Client: What is the target, and where does the binder sit on it?

Consultant: It is a galectin from the fish Oryzias, possibly a single domain of the protein. The binder, a nanobody, is modelled against a patch of strands and neighbouring loops. All structures and binding effects here come from computation, and none has been measured in a laboratory.

Client: These are the starting sequences, numbered sequentially along each chain, with no antibody numbering scheme.

Target: MAPSMAIQNMSFRLGQSMAIVGTIKPDAANFSVNIGNNDQNIALHLNPRFDAFGERDTIVCNSQQQGMWQQEVRPGGFCFFRGENFKIIIKLTSTGFVVTLPNGSKICFPNRFNSDKYSFFRFDGDVRIKSFEIY

Starting binder: DVQLVESGGGLVQPGGSLRLSCAASGDDIIFNIMGWYRQAPGKQRELVATISSRGRAKYADSVKGRFTISRDNAKNTVYLQMNSLRPEDTAVYYCNAYKWTITTPDELYWGQGTLVTVSS

Backbone model:
């Protein structure tokens, strides 16, 4: 998966929300939204898969510590459409990440690093990012 | 003020069909995503189908080939055509609609639910 965009020197803190609006490519296989400390330490890897890694229409969530992927979680609720716009909202709470999906449903992923702040964000794969906001 | 009102539920025999409708009241609103969910007694609410503003649909595996979601943006209405109904399809069916706003994190609206009972 080729990287499409990375953002640094911006803080995402406990209690804040991140809103991401983008466009999914017409032939998309998958994309990911990544929140962490750096390229090798990702607290949330949010990976919608249309047809990739042996999975179809599946959301996979994970974390990465020192370059090593951890235990995958598959929360369900795939609601992305190739060639269409999407909005994802991610809130950092005391118990973890609460992700609002494009149909308004929510999934959760634990904050395995237990940090109250993250400053590295990367968007990979078959997506074009239109806006990014922390508030 | 937006309200979603479902209709079309009822009692039907196995193998039968029903068509659910969900109309949104409110001024000039085009929802980015509309969908149908269901909740059987003692179970968690589950996604049945979603449809984008451009008419692209996704279905739960349990209903693929039997259910069809559609929408009429001019009427702000979403439909669920349910064919080849089975007893395990018995549930309260809820519609929802989601709209993005600049001033709030989301606008998610749920309907009140309509009961579908599939039994002899």
């Amino acid at each position: 998966m080729a990287p499409s965009m990375a953002i640094q020197n911006m803080s995402f803190r406990l209690g804040q929300s991140m809103a991401i609006v983008g466009t999914i490519k017409p032939d998309a296989a998958n994309f990911s939204v990544n929140i962490g400390n750096n390229d090798q330490n990702i607290a949330l890897h949010l990976n919608p898969r249309f047809d990739a890694f042996g999975e179809r229409d599946t959301i996979v969530c994970n974390s990465q510590q020192q370059g090593m992927w951890q235990q995958e979680v598959r929360p369900g609720g795939f609601c992305f459409f190739r060639g269409e716009n999407f909005k994802i909202i991610i809130k950092l709470t005391s118990t973890g990440f609460v992700v609002t999906l494009p149909n308004g449903s929510k999934i959760c992923f634990p904050n395995r690093f237990n940090s109250d702040k993250y400053s590295f964000f990367r968007f990979d794969g078959d997506v074009r990012i239109k806006s990014f906001e922390i508030y | 003020d937006v309200q979603l009102v479902e209709s079309g539920g009822g009692l039907v025999q196995p193998g039968g069909s029903l068509r659910l409708s969900c109309a949104a009241s409110g001024d000039d609103i085009i929802f980015n995503i509309m969908g149908w969910y269901r909740q059987a007694p003692g179970k968690q609410r589950e996604l049945v189908a979603t449809i984008s503003s451009r008419g692209r649909a996704k279905y739960a595996d349990s209903v693929k080939g039997r259910f069809t979601i559609s929408r009429d943006n001019a009427k702000n209405t979403v439909y669920l055509q349910m064919n080849s109904l089975r007893p395990e399809d018995t549930a309260v069916y809820y519609c929802n609609a989601y709209k993005w706003t600049i001033t709030t994190p989301d606008e998610l609206y749920w309907g009140q639910g309509t009961l579908v009972t599939v039994s002899s």

What touches what at the outset?

Consultant: The binder's CDR2 meets target F81 and E84, and its K58 forms a salt bridge with target D57. In CDR3, Y98 lies against the target's P102–G104 stretch, while W100 rests on target V21 and N85–K87. Binder I33 and Y37 both reach target N103.

Client: The first variant is T104S, in CDR3. How does it fare?

Consultant: Predicted affinity is essentially unchanged, so the starting design stays. Threonine and serine both only graze target K87, leaving the deleted methyl group little to do. Binder Y37 loses its hydrogen bond to target N103, at no evident cost.

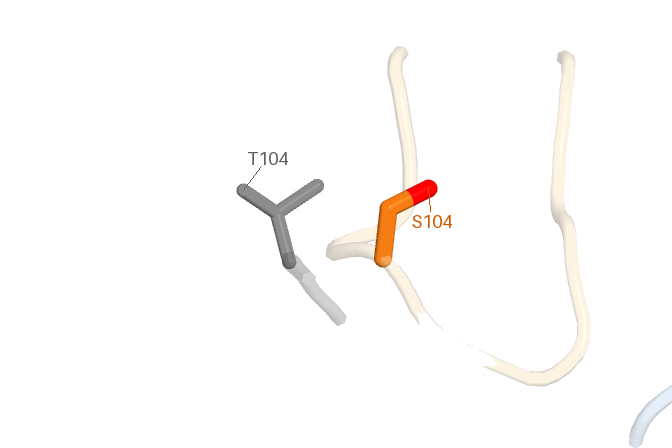
T104S, with the old binder laid onto the new pose and no target residue near enough to draw; close-ups show old side chains in gray, new ones in orange and target residues in blue. Throughout, dashed lines are the polar contacts of just the one model drawn; a bond that most other predictions lack is treated as absent in the text.

Client: What about S52N, in CDR2?

Consultant: It ranks higher and becomes the best design so far. Serine packs against target F81 and hydrogen-bonds to E84, whereas asparagine only brushes them. Binder R54, however, trades a hydrogen bond to the target's G83 backbone for a salt bridge with E84, and binder I33 leaves F81. The new charge pair may outweigh the losses.

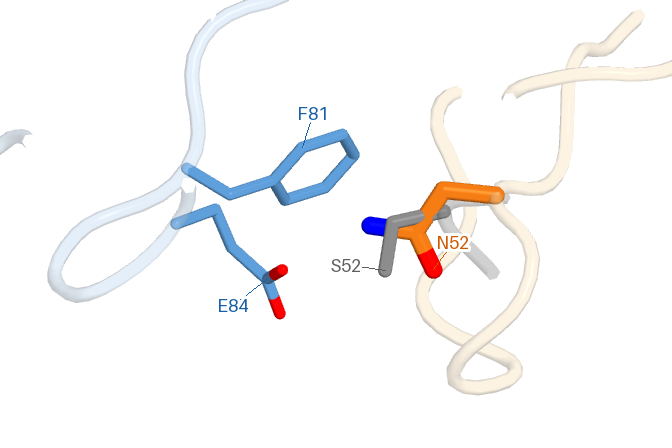
S52N beside target F81 and E84.

Client: With N52 in place, what does Y98R do in CDR3?

Consultant: Predicted affinity decreases sharply, and the substitution is dropped. Tyrosine lies against target P102, N103 and G104, but the arginine variant has no reliable pose to compare. A flexible, charged chain is probably a poor stand-in for a flat ring there.

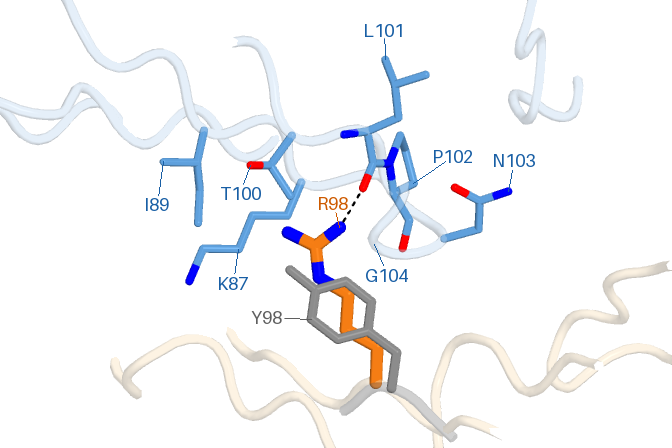
Y98R with target K87, I89 and T100–G104.

Client: And R56G+N96T, in CDR2 and CDR3?

Consultant: That pair is far inferior by the score and is not kept. Binder R56 packs on target F81 and E84, forms a salt bridge with E84 and hydrogen-bonds to the R82 backbone, while binder N96 just skims target N103. The variant cannot be placed with confidence. Losing the arginine looks the likelier cause, but the substitutions are not separated.

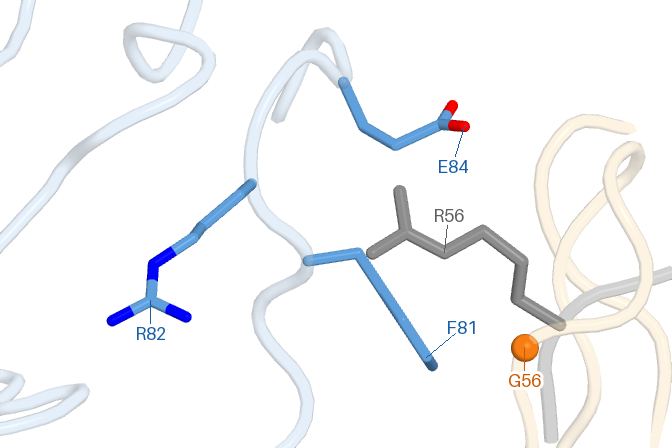
R56G with target F81, R82 and E84.

Client: How does Y98F compare?

Consultant: It is expected to hurt, so tyrosine stays. Phenylalanine covers the same target residues, P102 to G104, and binder T104 and L108 even gain contacts. The missing hydroxyl presumably matters, though the contacts do not show why.

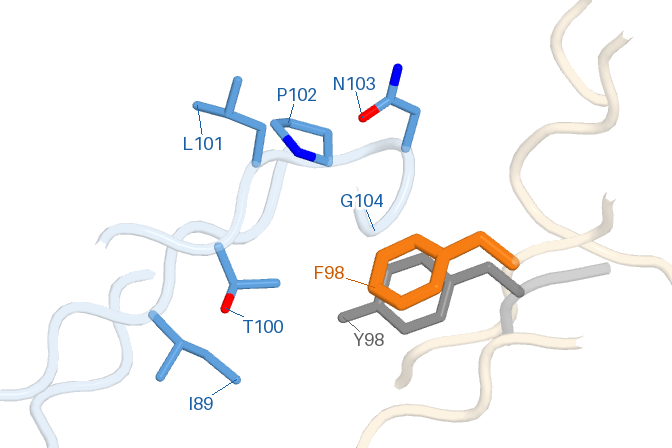
Y98F with target I89 and T100–G104.

Client: What happens with N52K+T101G?

Consultant: The variant ranks far lower and is discarded. Beforehand, binder N52 lightly touches target F81 and E84, and the backbone of binder T101 hydrogen-bonds to target K87. Afterwards there is no dependable pose. Lysine might crowd CDR2, or glycine might loosen the CDR3 backbone; either could be responsible.

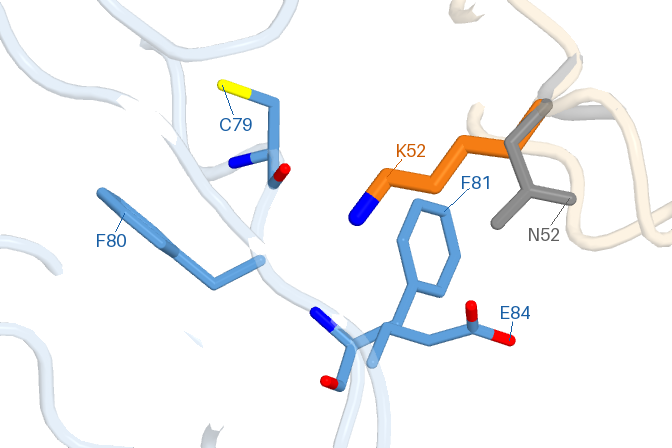
N52K near target C79, F80, F81 and E84, with the variant laid onto the earlier design's pose.

Client: And W100I+T101D, both in CDR3?

Consultant: Predicted affinity decreases steeply, so neither is retained. Tryptophan spreads across target N85, F86 and K87, next to the backbone bond made by binder T101. The variant's pose is too uncertain to read. Isoleucine offers much less surface than tryptophan, a plausible cause, but the aspartate may share the blame.

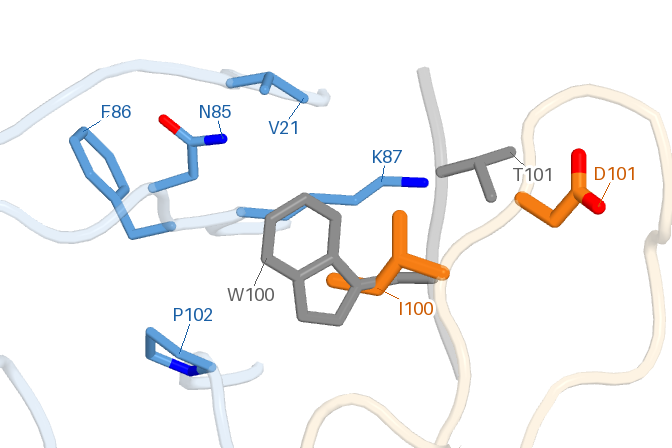
W100I+T101D with target V21, N85, F86, K87 and P102, the variant laid onto the earlier design's pose.

Client: What does I33S do, in CDR1?

Consultant: It is expected to help greatly, and it joins N52 in the best design so far. Serine packs on target N103 just as isoleucine does, but new contacts appear elsewhere: binder Y37 with target S105, L47 with target G77, and T50 with target C79. My inference is that a small polar side chain suits the neighbouring asparagine and lets this face of the nanobody settle closer.

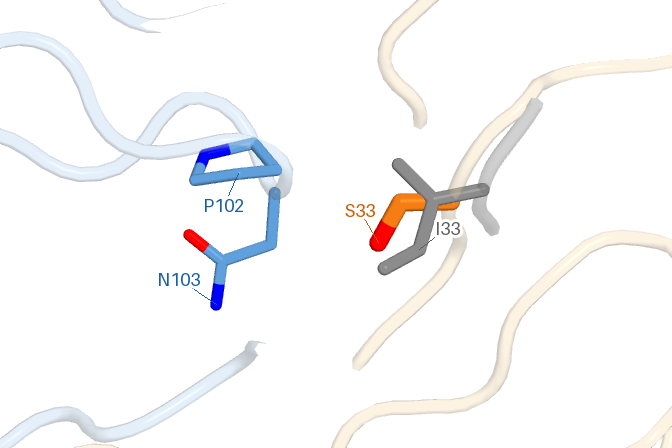
I33S beside target P102 and N103.

Client: On that background, how is R56I?

Consultant: It is inferior by the score, and arginine remains. Isoleucine still packs on target F81, but cannot make the salt bridge to E84 or the hydrogen bond to the R82 backbone. Nonpolar contact alone seems insufficient here.

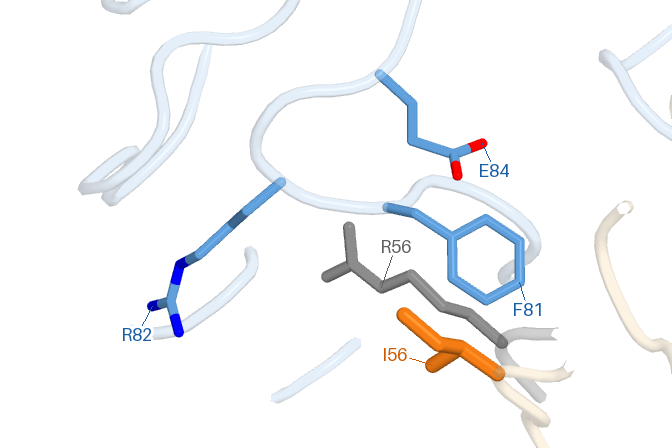
R56I with target F81, R82 and E84.

Client: And T104L, in CDR3?

Consultant: It ranks about level, so the best design so far stands. Leucine, like threonine, makes only glancing contact with target K87. Binder D106 gains packing against that lysine, with no clear predicted benefit.

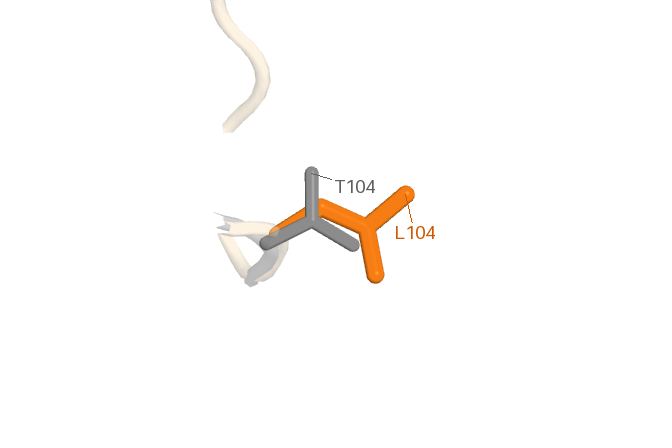
T104L, with no target residue near enough to draw.

Client: What comes of R56N+K99Y?

Consultant: Predicted affinity decreases, and the pair is set aside. Asparagine keeps the packing on target F81 and hydrogen-bonds to E84, but loses the salt bridge and the R82 backbone bond. Neither lysine nor tyrosine at binder position 99 holds a steady contact. Binder Y37 and L47 lose their contacts, while T50, T104 and D106 gain some. The result fits a preference for arginine at 56, although K99Y could contribute.

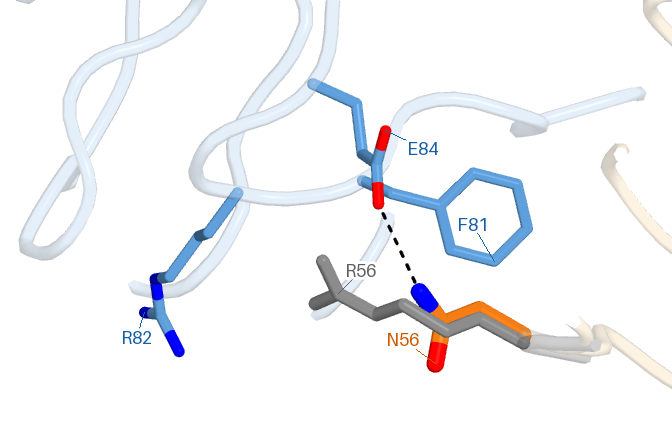
R56N with target F81, R82 and E84.

Client: What about Y98R now that S33 is present?

Consultant: It ranks much lower and is left out again. This time there is a pose: arginine hydrogen-bonds to the backbone of target K87, L101 and P102, and packs on P102 and N103, but loses tyrosine's contact with G104. Binder W100 and D106 gain packing, and K58 loses some against target D57. The extra hydrogen bonds may not repay losing the ring and bringing a positive charge near target K87.

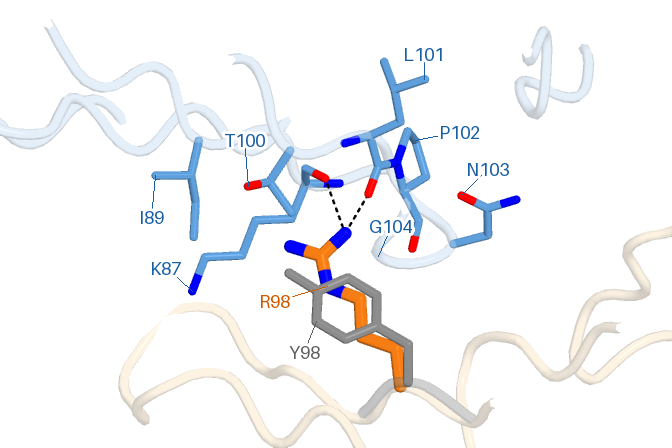
Y98R in the S33 design, with target K87, I89 and T100–G104.

Client: How does D106A, in CDR3, come out?

Consultant: Predicted affinity holds about steady, and it is not adopted. Aspartate's salt bridge with target K87 disappears, and alanine merely brushes target I89. Binder T50, W100 and T104 gain hydrogen bonds, while Y37 and L47 lose their contacts. Either the salt bridge is worth little or the rearrangement offsets its loss.

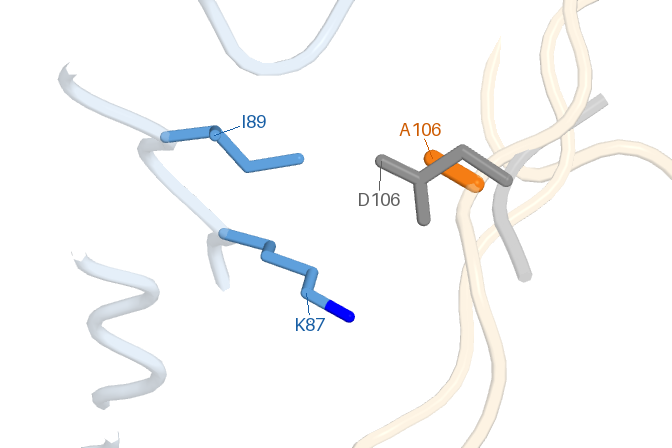
D106A with target K87 and I89.

Client: And T104L+P105D?

Consultant: This variant is superior by the score and becomes the best design so far. Where threonine grazes target K87, leucine now packs on target Y135, a good match for a nonpolar side chain. Neither proline nor aspartate at binder position 105 has a stable contact. Binder I102 also reaches target S131, W100 hydrogen-bonds to the target's P102 backbone, and the backbone of binder T103 bonds to target K87. Since T104L alone is neutral, replacing proline may let the loop reshape. P105D is not tried alone, so the gain may need both.

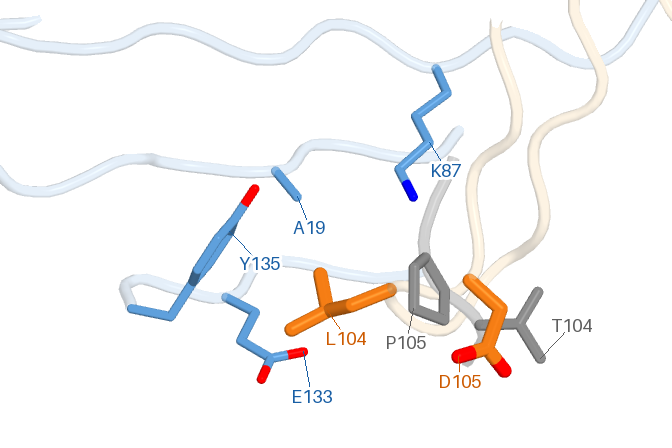
T104L+P105D with target A19, K87, E133 and Y135.

Client: What is the effect of A57D, in CDR2?

Consultant: The substitution is expected to hurt and is not carried forward. Both side chains hardly touch target F81, and binder T50 loses its packing on target C79. A negative charge may sit poorly near that nonpolar patch, but the contacts offer only a partial explanation.

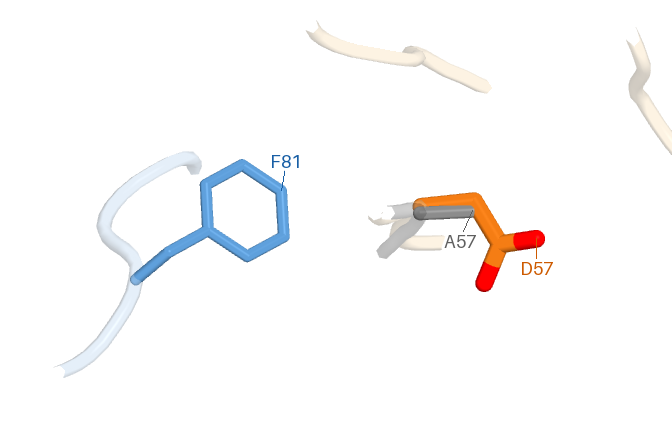
A57D beside target F81.

Client: Which design is best overall?

Consultant: The one carrying I33S+S52N+T104L+P105D. It ranks far higher than the start, and its interface is predicted with confidence.

Final binder: DVQLVESGGGLVQPGGSLRLSCAASGDDIIFNSMGWYRQAPGKQRELVATINSRGRAKYADSVKGRFTISRDNAKNTVYLQMNSLRPEDTAVYYCNAYKWTITLDDELYWGQGTLVTVSS

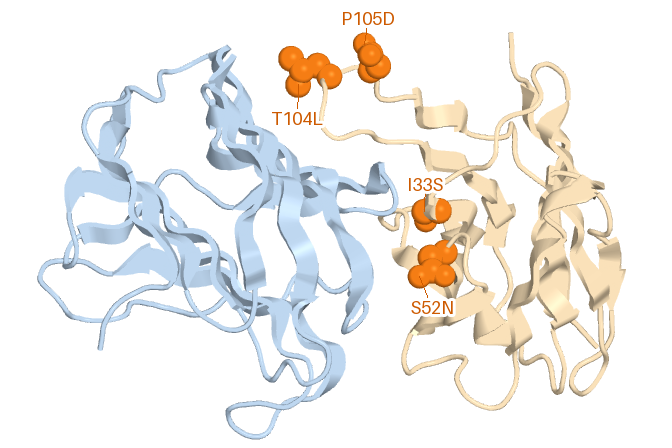
The whole final complex, with the target in pale blue, the binder in pale orange and side chains that differ from the start as orange spheres.

Client: So what does this target want from a binder?

Consultant: The predictions favor tyrosine at binder position 98, against target P102–G104, and a small polar residue, serine, at 33 beside target N103. Around target F81 and E84, they favor arginine at 56, which combines packing, charge pairing and a backbone hydrogen bond, and asparagine at 52, with R54 also pairing with E84. Binder W100 and T101 along target N85–K87 look worth preserving, though they are only changed in pairs. Leucine at 104 reaches target Y135 when accompanied by aspartate at 105, while 104 on its own and 106 tolerate the substitutions tried.

The predictions argue against arginine or phenylalanine at 98, shorter uncharged residues at 56, aspartate at 57 and a return to bulky isoleucine at 33.